Biochemist: The target is a DUF3024 domain-containing protein from Paenibacillus.

Target sequence: MDPFTRRRVGQILDGYIQLKVPRQVRDSVRLTYKTEGNRLTLTEHRPSADRRGWSGTDIVQFRLDGKRWTVFTSTGPDEWSLVESIRPAEDFEQQLEQVELDHEGLFWNPDLSSEQV

Starting minibinder: SLLKDFEEYAKKGEDSGERGYSPASTIRILFLFVEAAEKLPREERIKFLEKAIEKLDKLLKKFKKEIAKKTVEKFQKKIDALKKKLERLKAQ

Predicted complex (target, then binder):
Amino acid sequence: MDPFTRRRVGQILDGYIQLKVPRQVRDSVRLTYKTEGNRLTLTEHRPSADRRGWSGTDIVQFRLDGKRWTVFTSTGPDEWSLVESIRPAEDFEQQLEQVELDHEGLFWNPDLSSEQV
Amino acid sequence: SLLKDFEEYAKKGEDSGERGYSPASTIRILFLFVEAAEKLPREERIKFLEKAIEKLDKLLKKFKKEIAKKTVEKFQKKIDALKKKLERLKAQ
């Protein structure tokens, strides 16, 4: 991923995260992202079950293939499936908007850490 | 106050087309405000839950056709659980 693209998507994600995670809930949820080559992974962190640290869950992976961003959803640890309802597109903000809208309920699970007690 | 912040966030999500304010995202974040309210004194938690349940019910009903069906079902289950929690808090 070229430096200009990395900077541009970083600015977009920084703004998105600031709006999506208001200060009042930052003790309960945090969003981070990291890049590896042409792959950008957005991860949600919740307090661990023992409340001593944070446990991360990968939400979405964006992959730059040529000039187009493809969107993948997590199907398990280090397992990804293409989201066919989100067409590849050059505009990263367009892809992020589709992830935010989450029309199929693939990315933002209401009960990420509630399965236990 | 945390309740005031909750109500302001809910209003922005209801009225705004800005990113981070999709109906599903708004409702999801409002549940995290409820979680943050757990550290309040009991009487304040009860008042918070009463207001939060009312607002969450209204928003879910208003926006359910814009939210994935399975996500609506999960939100409804969470609202029902909050109603039971409220009753337990009022009892003791």
């Amino acid at each position: 991923m070229d430096p200009f693209t990395r900077r541009r998507v970083g600015q977009i994600l920084d703004g998105y995260i600031q709006l999506k995670v208001p200060r009042q809930v930052r003790d309960s949820v945090r969003l981070t992202y990291k890049t590896e080559g042409n792959r950008l992974t957005l991860t949600e962190h919740r307090p661990s079950a023992d409340r001593r640290g944070w446990s991360g869950t990968d939400i979405v992976q964006f992959r730059l293939d040529g000039k187009r961003w493809t969107v993948f959803t997590s199907t398990g640890p280090d397992e990804w499936s293409l989201v066919e309802s989100i067409r590849p597109a050059e505009d990263f903000e367009q892809q992020l908007e589709q992830v935010e809208l989450d029309h199929e309920g693939l990315f933002w699970n209401p009960d990420l850490s509630s399965e236990q007690v | 106050s945390l309740l005031k912040d909750f109500e302001e966030y809910a209003k922005k999500g209801e009225d705004s087309g800005e990113r981070g304010y999709s109906p599903a995202s708004t409702i999801r974040i409002l549940f995290l405000f409820v979680e943050a309210a757990e550290k309040l004194p009991r009487e304040e938690r009860i008042k918070f839950l009463e207001k939060a349940i009312e607002k969450l019910d209204k928003l879910l009903k208003k926006f359910k056709k814009e939210i994935a069906k399975k996500t609506v079902e999960k939100f409804q289950k969470k609202i029902d659980a909050l109603k039971k929690k409220l009753e337990r808090l009022k009892a003791q």

Structural biologist: Every structure and binding outcome here is predicted, not measured.

Biochemist: The first trial edits the binder with L32->E + K78->W. What happens?

Structural biologist: L32 rests on the target's V25 and V29, and K78 on its P110. Computed binding goes down, so the starting design remains the parent. E32 adds a hydrogen bond to target S28 and a salt bridge to R46, while W78 reaches target L112. Placing a charge beside valines may cost more than those bonds repay, though either edit could be responsible.

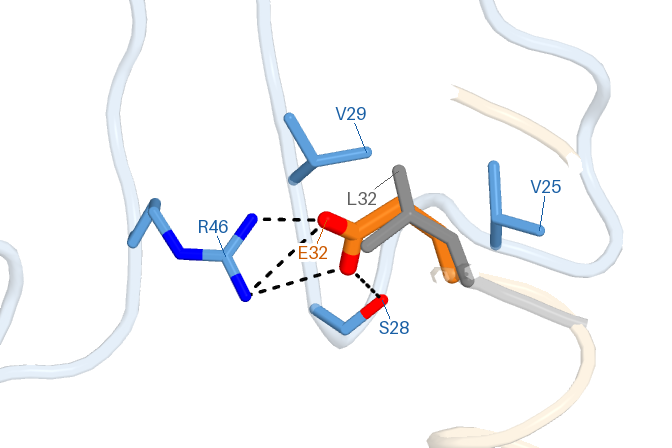
L32->E, with the old side chain gray, the new one orange, and target V25, S28, V29 and R46 blue. Each close-up shows one of several predicted models, with close polar atoms joined by dashes; the discussion ignores those that don't recur across predictions.

Biochemist: What about S22->E + L32->P?

Structural biologist: Loop residue S22 hydrogen-bonds with target E100, and L32 covers the valines. Computed binding goes down sharply, and no reliable bound arrangement emerges. Glutamate probably repels E100, and proline probably disrupts the binder's second helix.

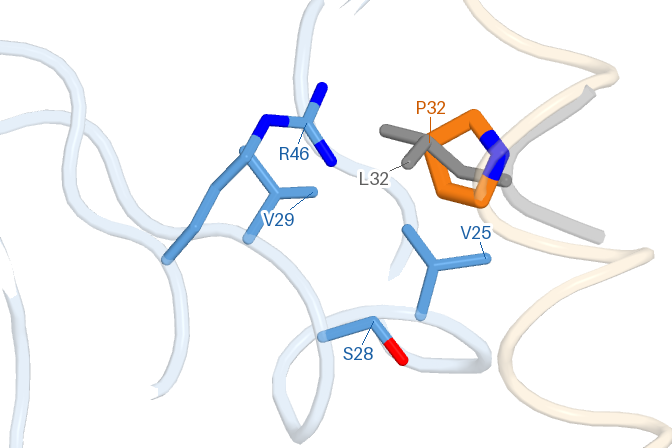
L32->P, shown with target V25, S28, V29 and R46.

Biochemist: And Y9->I + A36->S?

Structural biologist: Y9, in the first helix, leans on target P22; A36, in the second, grazes target Q24. The predicted effect is negative. I9 still meets P22, and S36 hydrogen-bonds to Q24's backbone, so the contacts leave the decline unexplained.

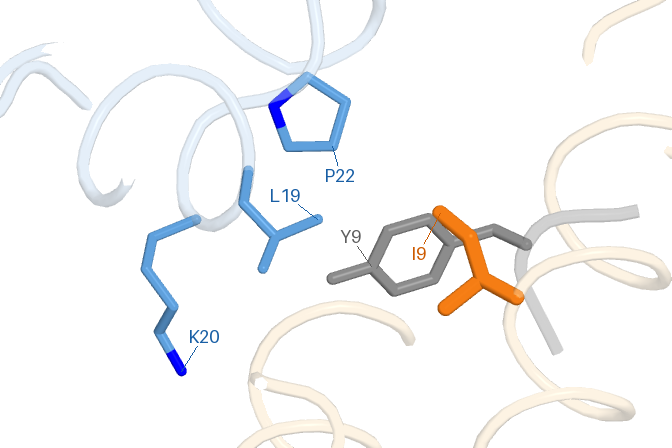
Y9->I beside target L19, K20 and P22.

Biochemist: How does D5->R + Y9->L fare?

Structural biologist: D5, also in the first helix, hydrogen-bonds to target Q24, while Y9 meets P22. Computed binding holds about steady, and the parent stays. R5 touches Q24 without the bond, and L9 has no lasting contact, suggesting that neither original interaction is essential.

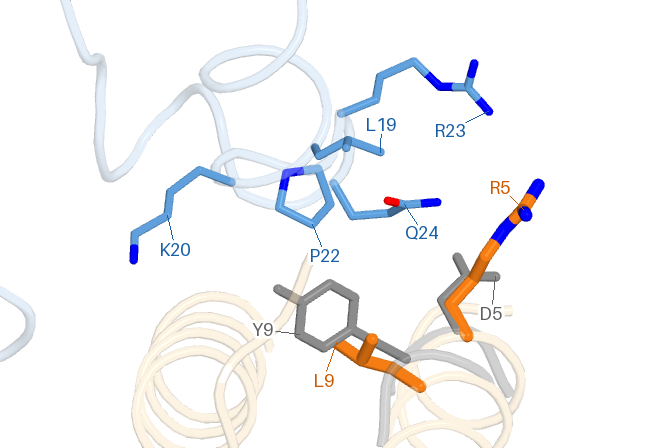
D5->R + Y9->L near target L19, K20, P22, R23 and Q24.

Biochemist: What does R28->A + E35->F do?

Structural biologist: Both sit in the second helix. R28 forms a salt bridge with target E44, lies against W108 and bonds to N109's backbone. E35 hydrogen-bonds to target S28 and pairs with R46. The predicted effect is strongly negative. A28 loses its hold, and F35 merely rests on S28. Losing the charge pairs and the cover over W108 is a plausible cause.

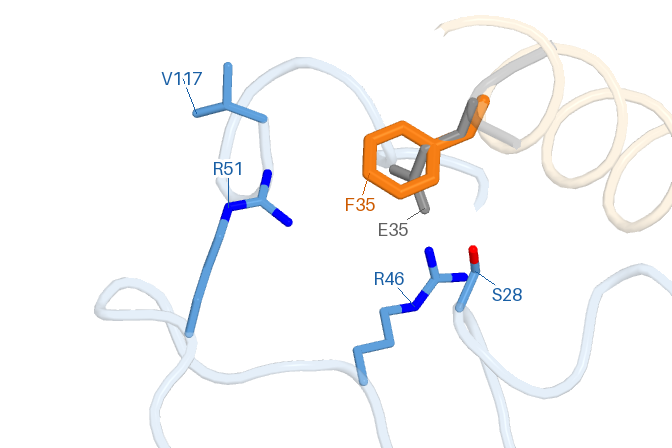
E35->F with target S28, R46, R51 and V117.

Biochemist: And R19->W + R28->F?

Structural biologist: Loop residue R19 brushes target L19 and E93, while R28 engages E44, W108 and N109. Computed binding goes down. W19 reaches target Y16, L96 and E97, and F28 lies against target W108, N109 and S113. The added surface may not make up for removing positive charges near the target's glutamates.

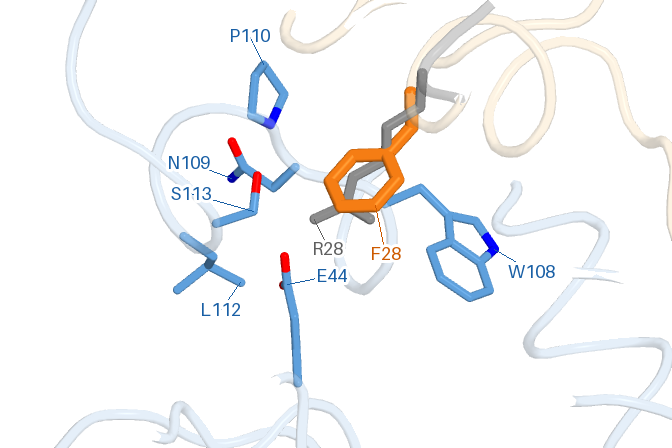
R28->F among target E44, W108, N109, P110, L112 and S113.

Biochemist: What comes of G20->F + T71->N?

Structural biologist: G20, in the loop, only skims target Y16, K20 and E100; T71, in the fourth helix, skims target G105 and P110. Computed binding goes up, and this becomes the parent. F20 nestles among target Y16, L19, L96, E97 and E100, with its backbone bonded to K20. N71 settles on P110. Filling a partly hydrophobic hollow with a ring probably helps, although the edits are not tested separately.

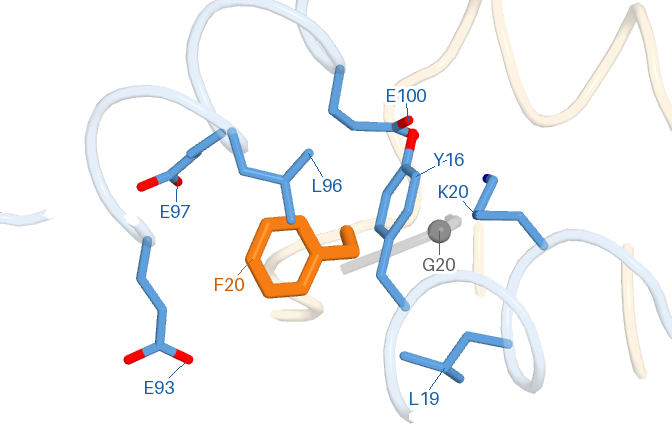
G20->F amid target Y16, L19, K20, L96, E97 and E100.

Biochemist: From that parent, what about F20->G + Y21->F?

Structural biologist: F20 occupies that hollow, and its neighbor Y21 touches target L19. The predicted effect is roughly neutral, so the parent stays. G20 loses contact, but F21 meets target Y16, L19, K20 and E100. The adjacent ring seems to substitute, suggesting that this patch accepts an aromatic group from either position.

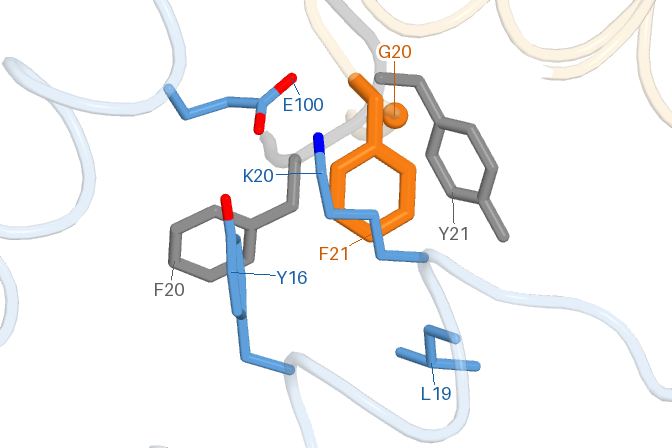
F20->G + Y21->F, with the old binder overlaid on the new pose, by target Y16, L19, K20 and E100.

Biochemist: How about T26->L + E35->T?

Structural biologist: T26, in the second helix, hardly reaches target K20, while E35 bonds with S28 and R46. The predicted effect is negative. L26 finds no stable partner, and T35 only grazes S28. The missing salt bridge to R46 is a likely contributor.

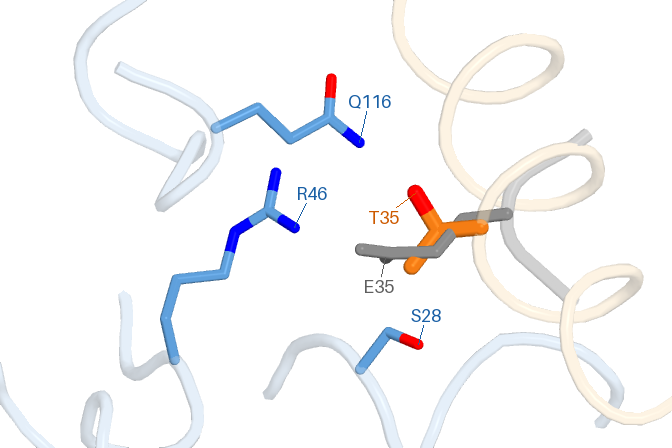
E35->T near target S28, R46 and Q116.

Biochemist: What happens with I29->Y + K74->D?

Structural biologist: I29, in the second helix, touches target P22; K74, in the fourth, touches target P110 and pairs with D111. Computed binding is little changed, and neither edit is kept. Y29 reaches target V29 and W108 and hydrogen-bonds to E44. D74 lies against target P110 and L112 without the salt bridge. Gains and losses may cancel.

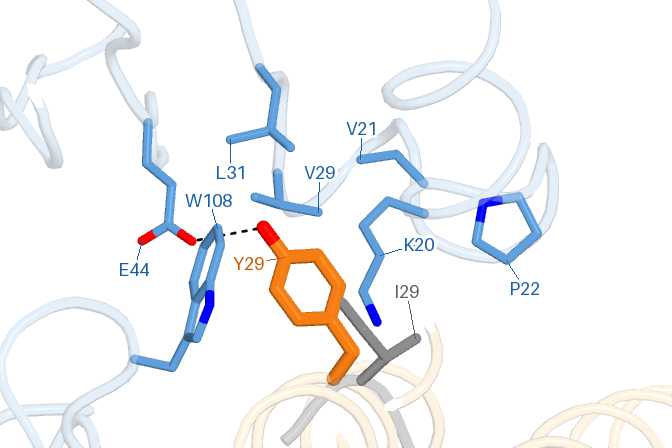
I29->Y among target K20, P22, V29, E44 and W108.

Biochemist: And D5->A + F63->K?

Structural biologist: D5 hydrogen-bonds to target Q24, whereas F63, in the third helix, has no persistent target contact. The predicted effect is positive, making this the parent. A5 still touches Q24, and K63 stays off the interface. Elsewhere, binder Y9 gains a bond to target L19's backbone, and binder S25 meets target W108. The contacts offer no clear cause, though a less negative binder may suit this largely acidic site.

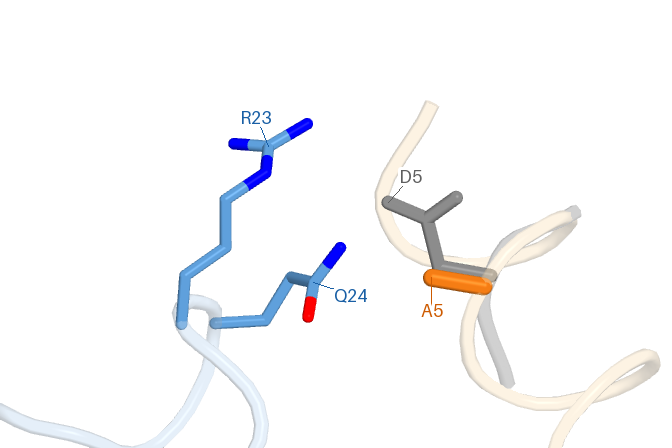
D5->A beside target R23 and Q24.

Biochemist: What does Y21->F + L32->V do to that parent?

Structural biologist: Y21 touches target L19, and L32 covers target V25 and V29. Computed binding stays about level, so the parent stands. F21 keeps L19 and adds target K20; V32 keeps the valines and adds target S28. Both replacements apparently preserve the nonpolar contact well enough.

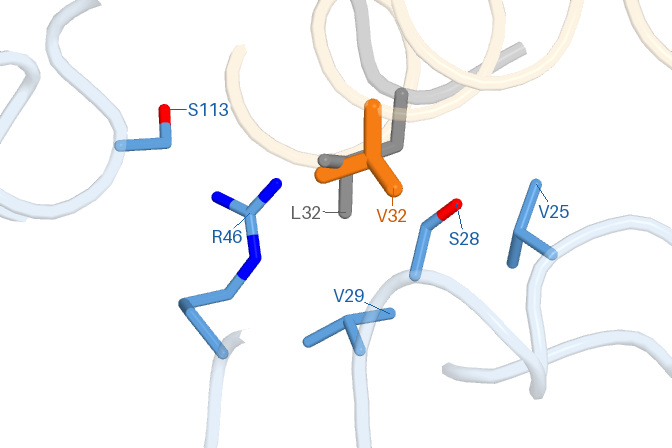
L32->V with target V25, S28, V29, R46 and S113.

Biochemist: And L32->V + E38->S?

Structural biologist: L32 again starts on the valines, while E38, farther along the second helix, has no regular target partner. The predicted effect is neutral, and neither edit carries forward. V32 meets target V25, S28 and V29, so a smaller hydrophobic side chain seems adequate.

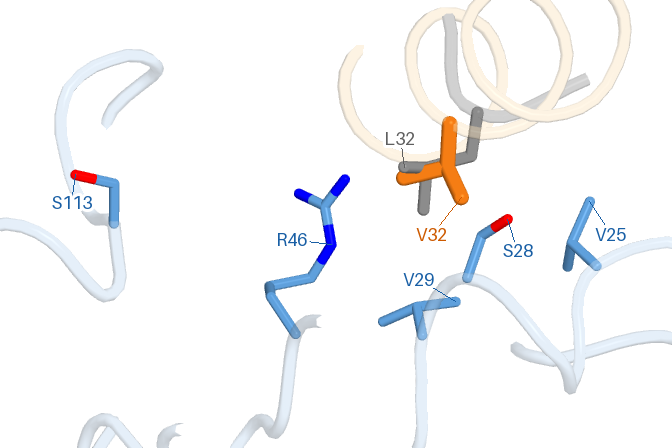
L32->V facing target V25, S28, V29, R46 and S113.

Biochemist: What about L32->V + K55->L?

Structural biologist: L32 has the same valine contacts, and K55, in the third helix, lies outside the interface. Computed binding hardly moves, leaving the parent in place. V32 again touches target V25, S28 and V29, and L55 stays unengaged. Similar results with different partner edits suggest that valine is tolerated without adding anything.

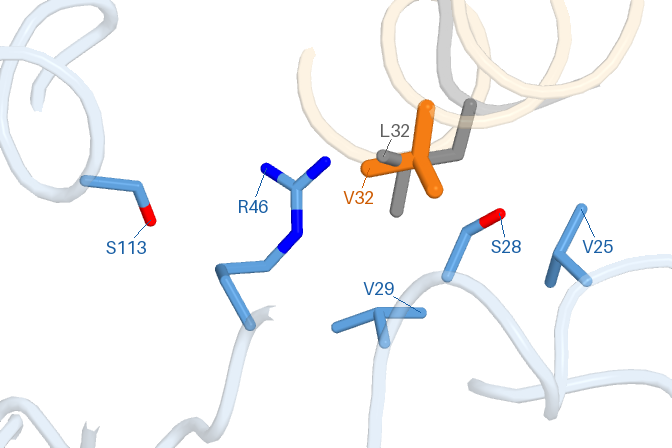
L32->V alongside target V25, S28, V29, R46 and S113.

Biochemist: How does Y21->F + E38->G turn out?

Structural biologist: Y21 rests on target L19, and E38 makes no lasting contact. There is essentially no predicted change, and the parent is retained. F21 touches target L19 and K20, while G38 remains uninvolved. The tyrosine's hydroxyl appears dispensable.

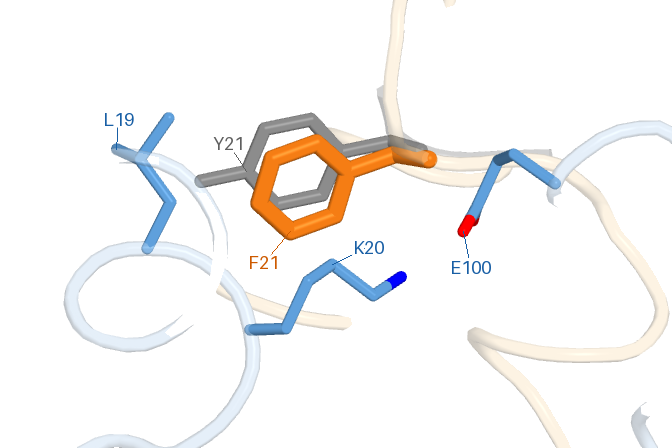
Y21->F near target L19, K20 and E100.

Biochemist: And A5->L + E35->Q?

Structural biologist: A5 touches target Q24, and E35 bonds with target S28 and R46. Computed binding goes down. L5 keeps Q24, and Q35 keeps the hydrogen bond to S28 but loses the salt bridge. Glutamine is nearly glutamate's shape without the charge, so charge probably matters here, although L5 could contribute.

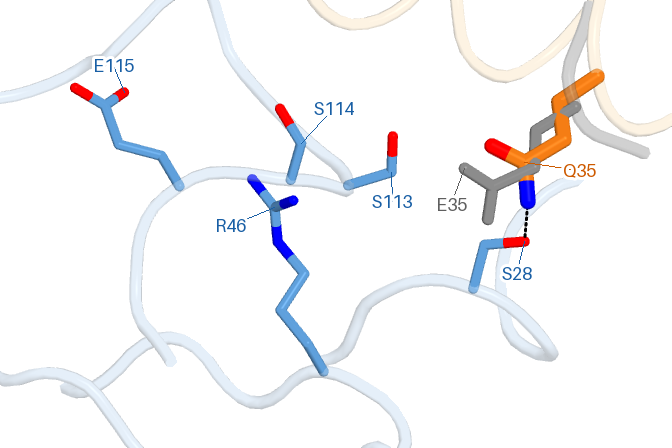
E35->Q with target S28, R46, S113, S114 and E115.

Biochemist: What about R28->L + I29->V?

Structural biologist: R28 pairs with target E44, lies against W108 and L112, and bonds to N109's backbone. I29 touches target P22. Computed binding is about unchanged, and the parent stays. L28 covers target W108, N109 and P110, while V29 on the binder meets target K20 and P22. Nonpolar contact can apparently stand in for the E44 salt bridge in this setting, though the earlier pair containing F28 shows it is no guarantee.

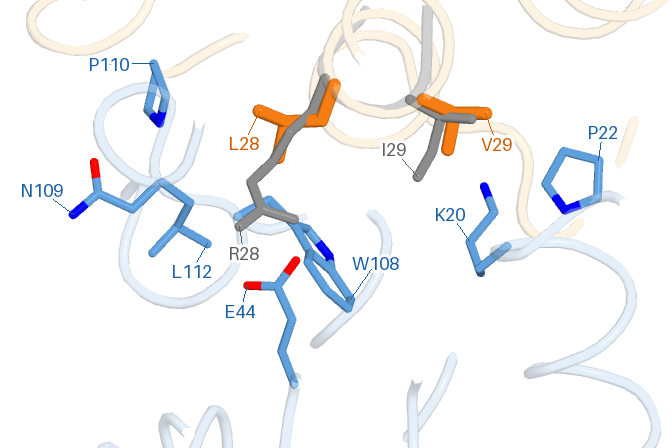
R28->L + I29->V among target K20, P22, E44, W108, N109 and P110.

Biochemist: Which design is best overall?

Structural biologist: The predictions favor the one carrying D5->A + G20->F + F63->K + T71->N.

Its sequence: SLLKAFEEYAKKGEDSGERFYSPASTIRILFLFVEAAEKLPREERIKFLEKAIEKLDKLLKKKKKEIAKKNVEKFQKKIDALKKKLERLKAQ

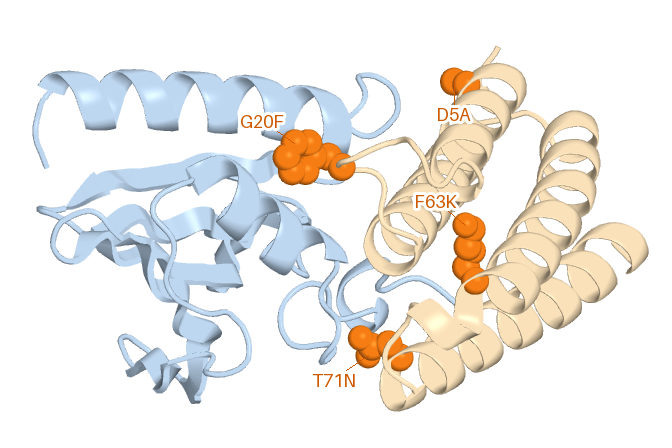
The final complex, with the target pale blue, the binder pale orange and side chains that differ from the start as orange spheres.

Biochemist: So what does this target want from a binder?

Structural biologist: The predictions favor an interface carried by the binder's second helix and the loop before it. In the loop, they favor an aromatic ring at position 20, or alternatively 21, against target Y16 and L19. Nearby, the binder's small polar S22 and S25 hydrogen-bond to target E100.

Along the helix, they favor leucine or valine at 32 over target V25 and V29, and glutamate at 35 facing target R46. Every pair that replaces that glutamate lowers computed binding. Position 28 accepts arginine, or leucine alongside valine at 29, against target W108. Binder F33 on target P22, Q24 and V25, and binder F75 on target P110, extend the modelled interface, though neither is varied.

The predictions argue against charge or proline at 32, glutamate at 22, and alanine or phenylalanine at 28, with the caution that each is seen only alongside another edit. They also warn against trusting extra contacts alone, since a design can gain them while computed binding goes down.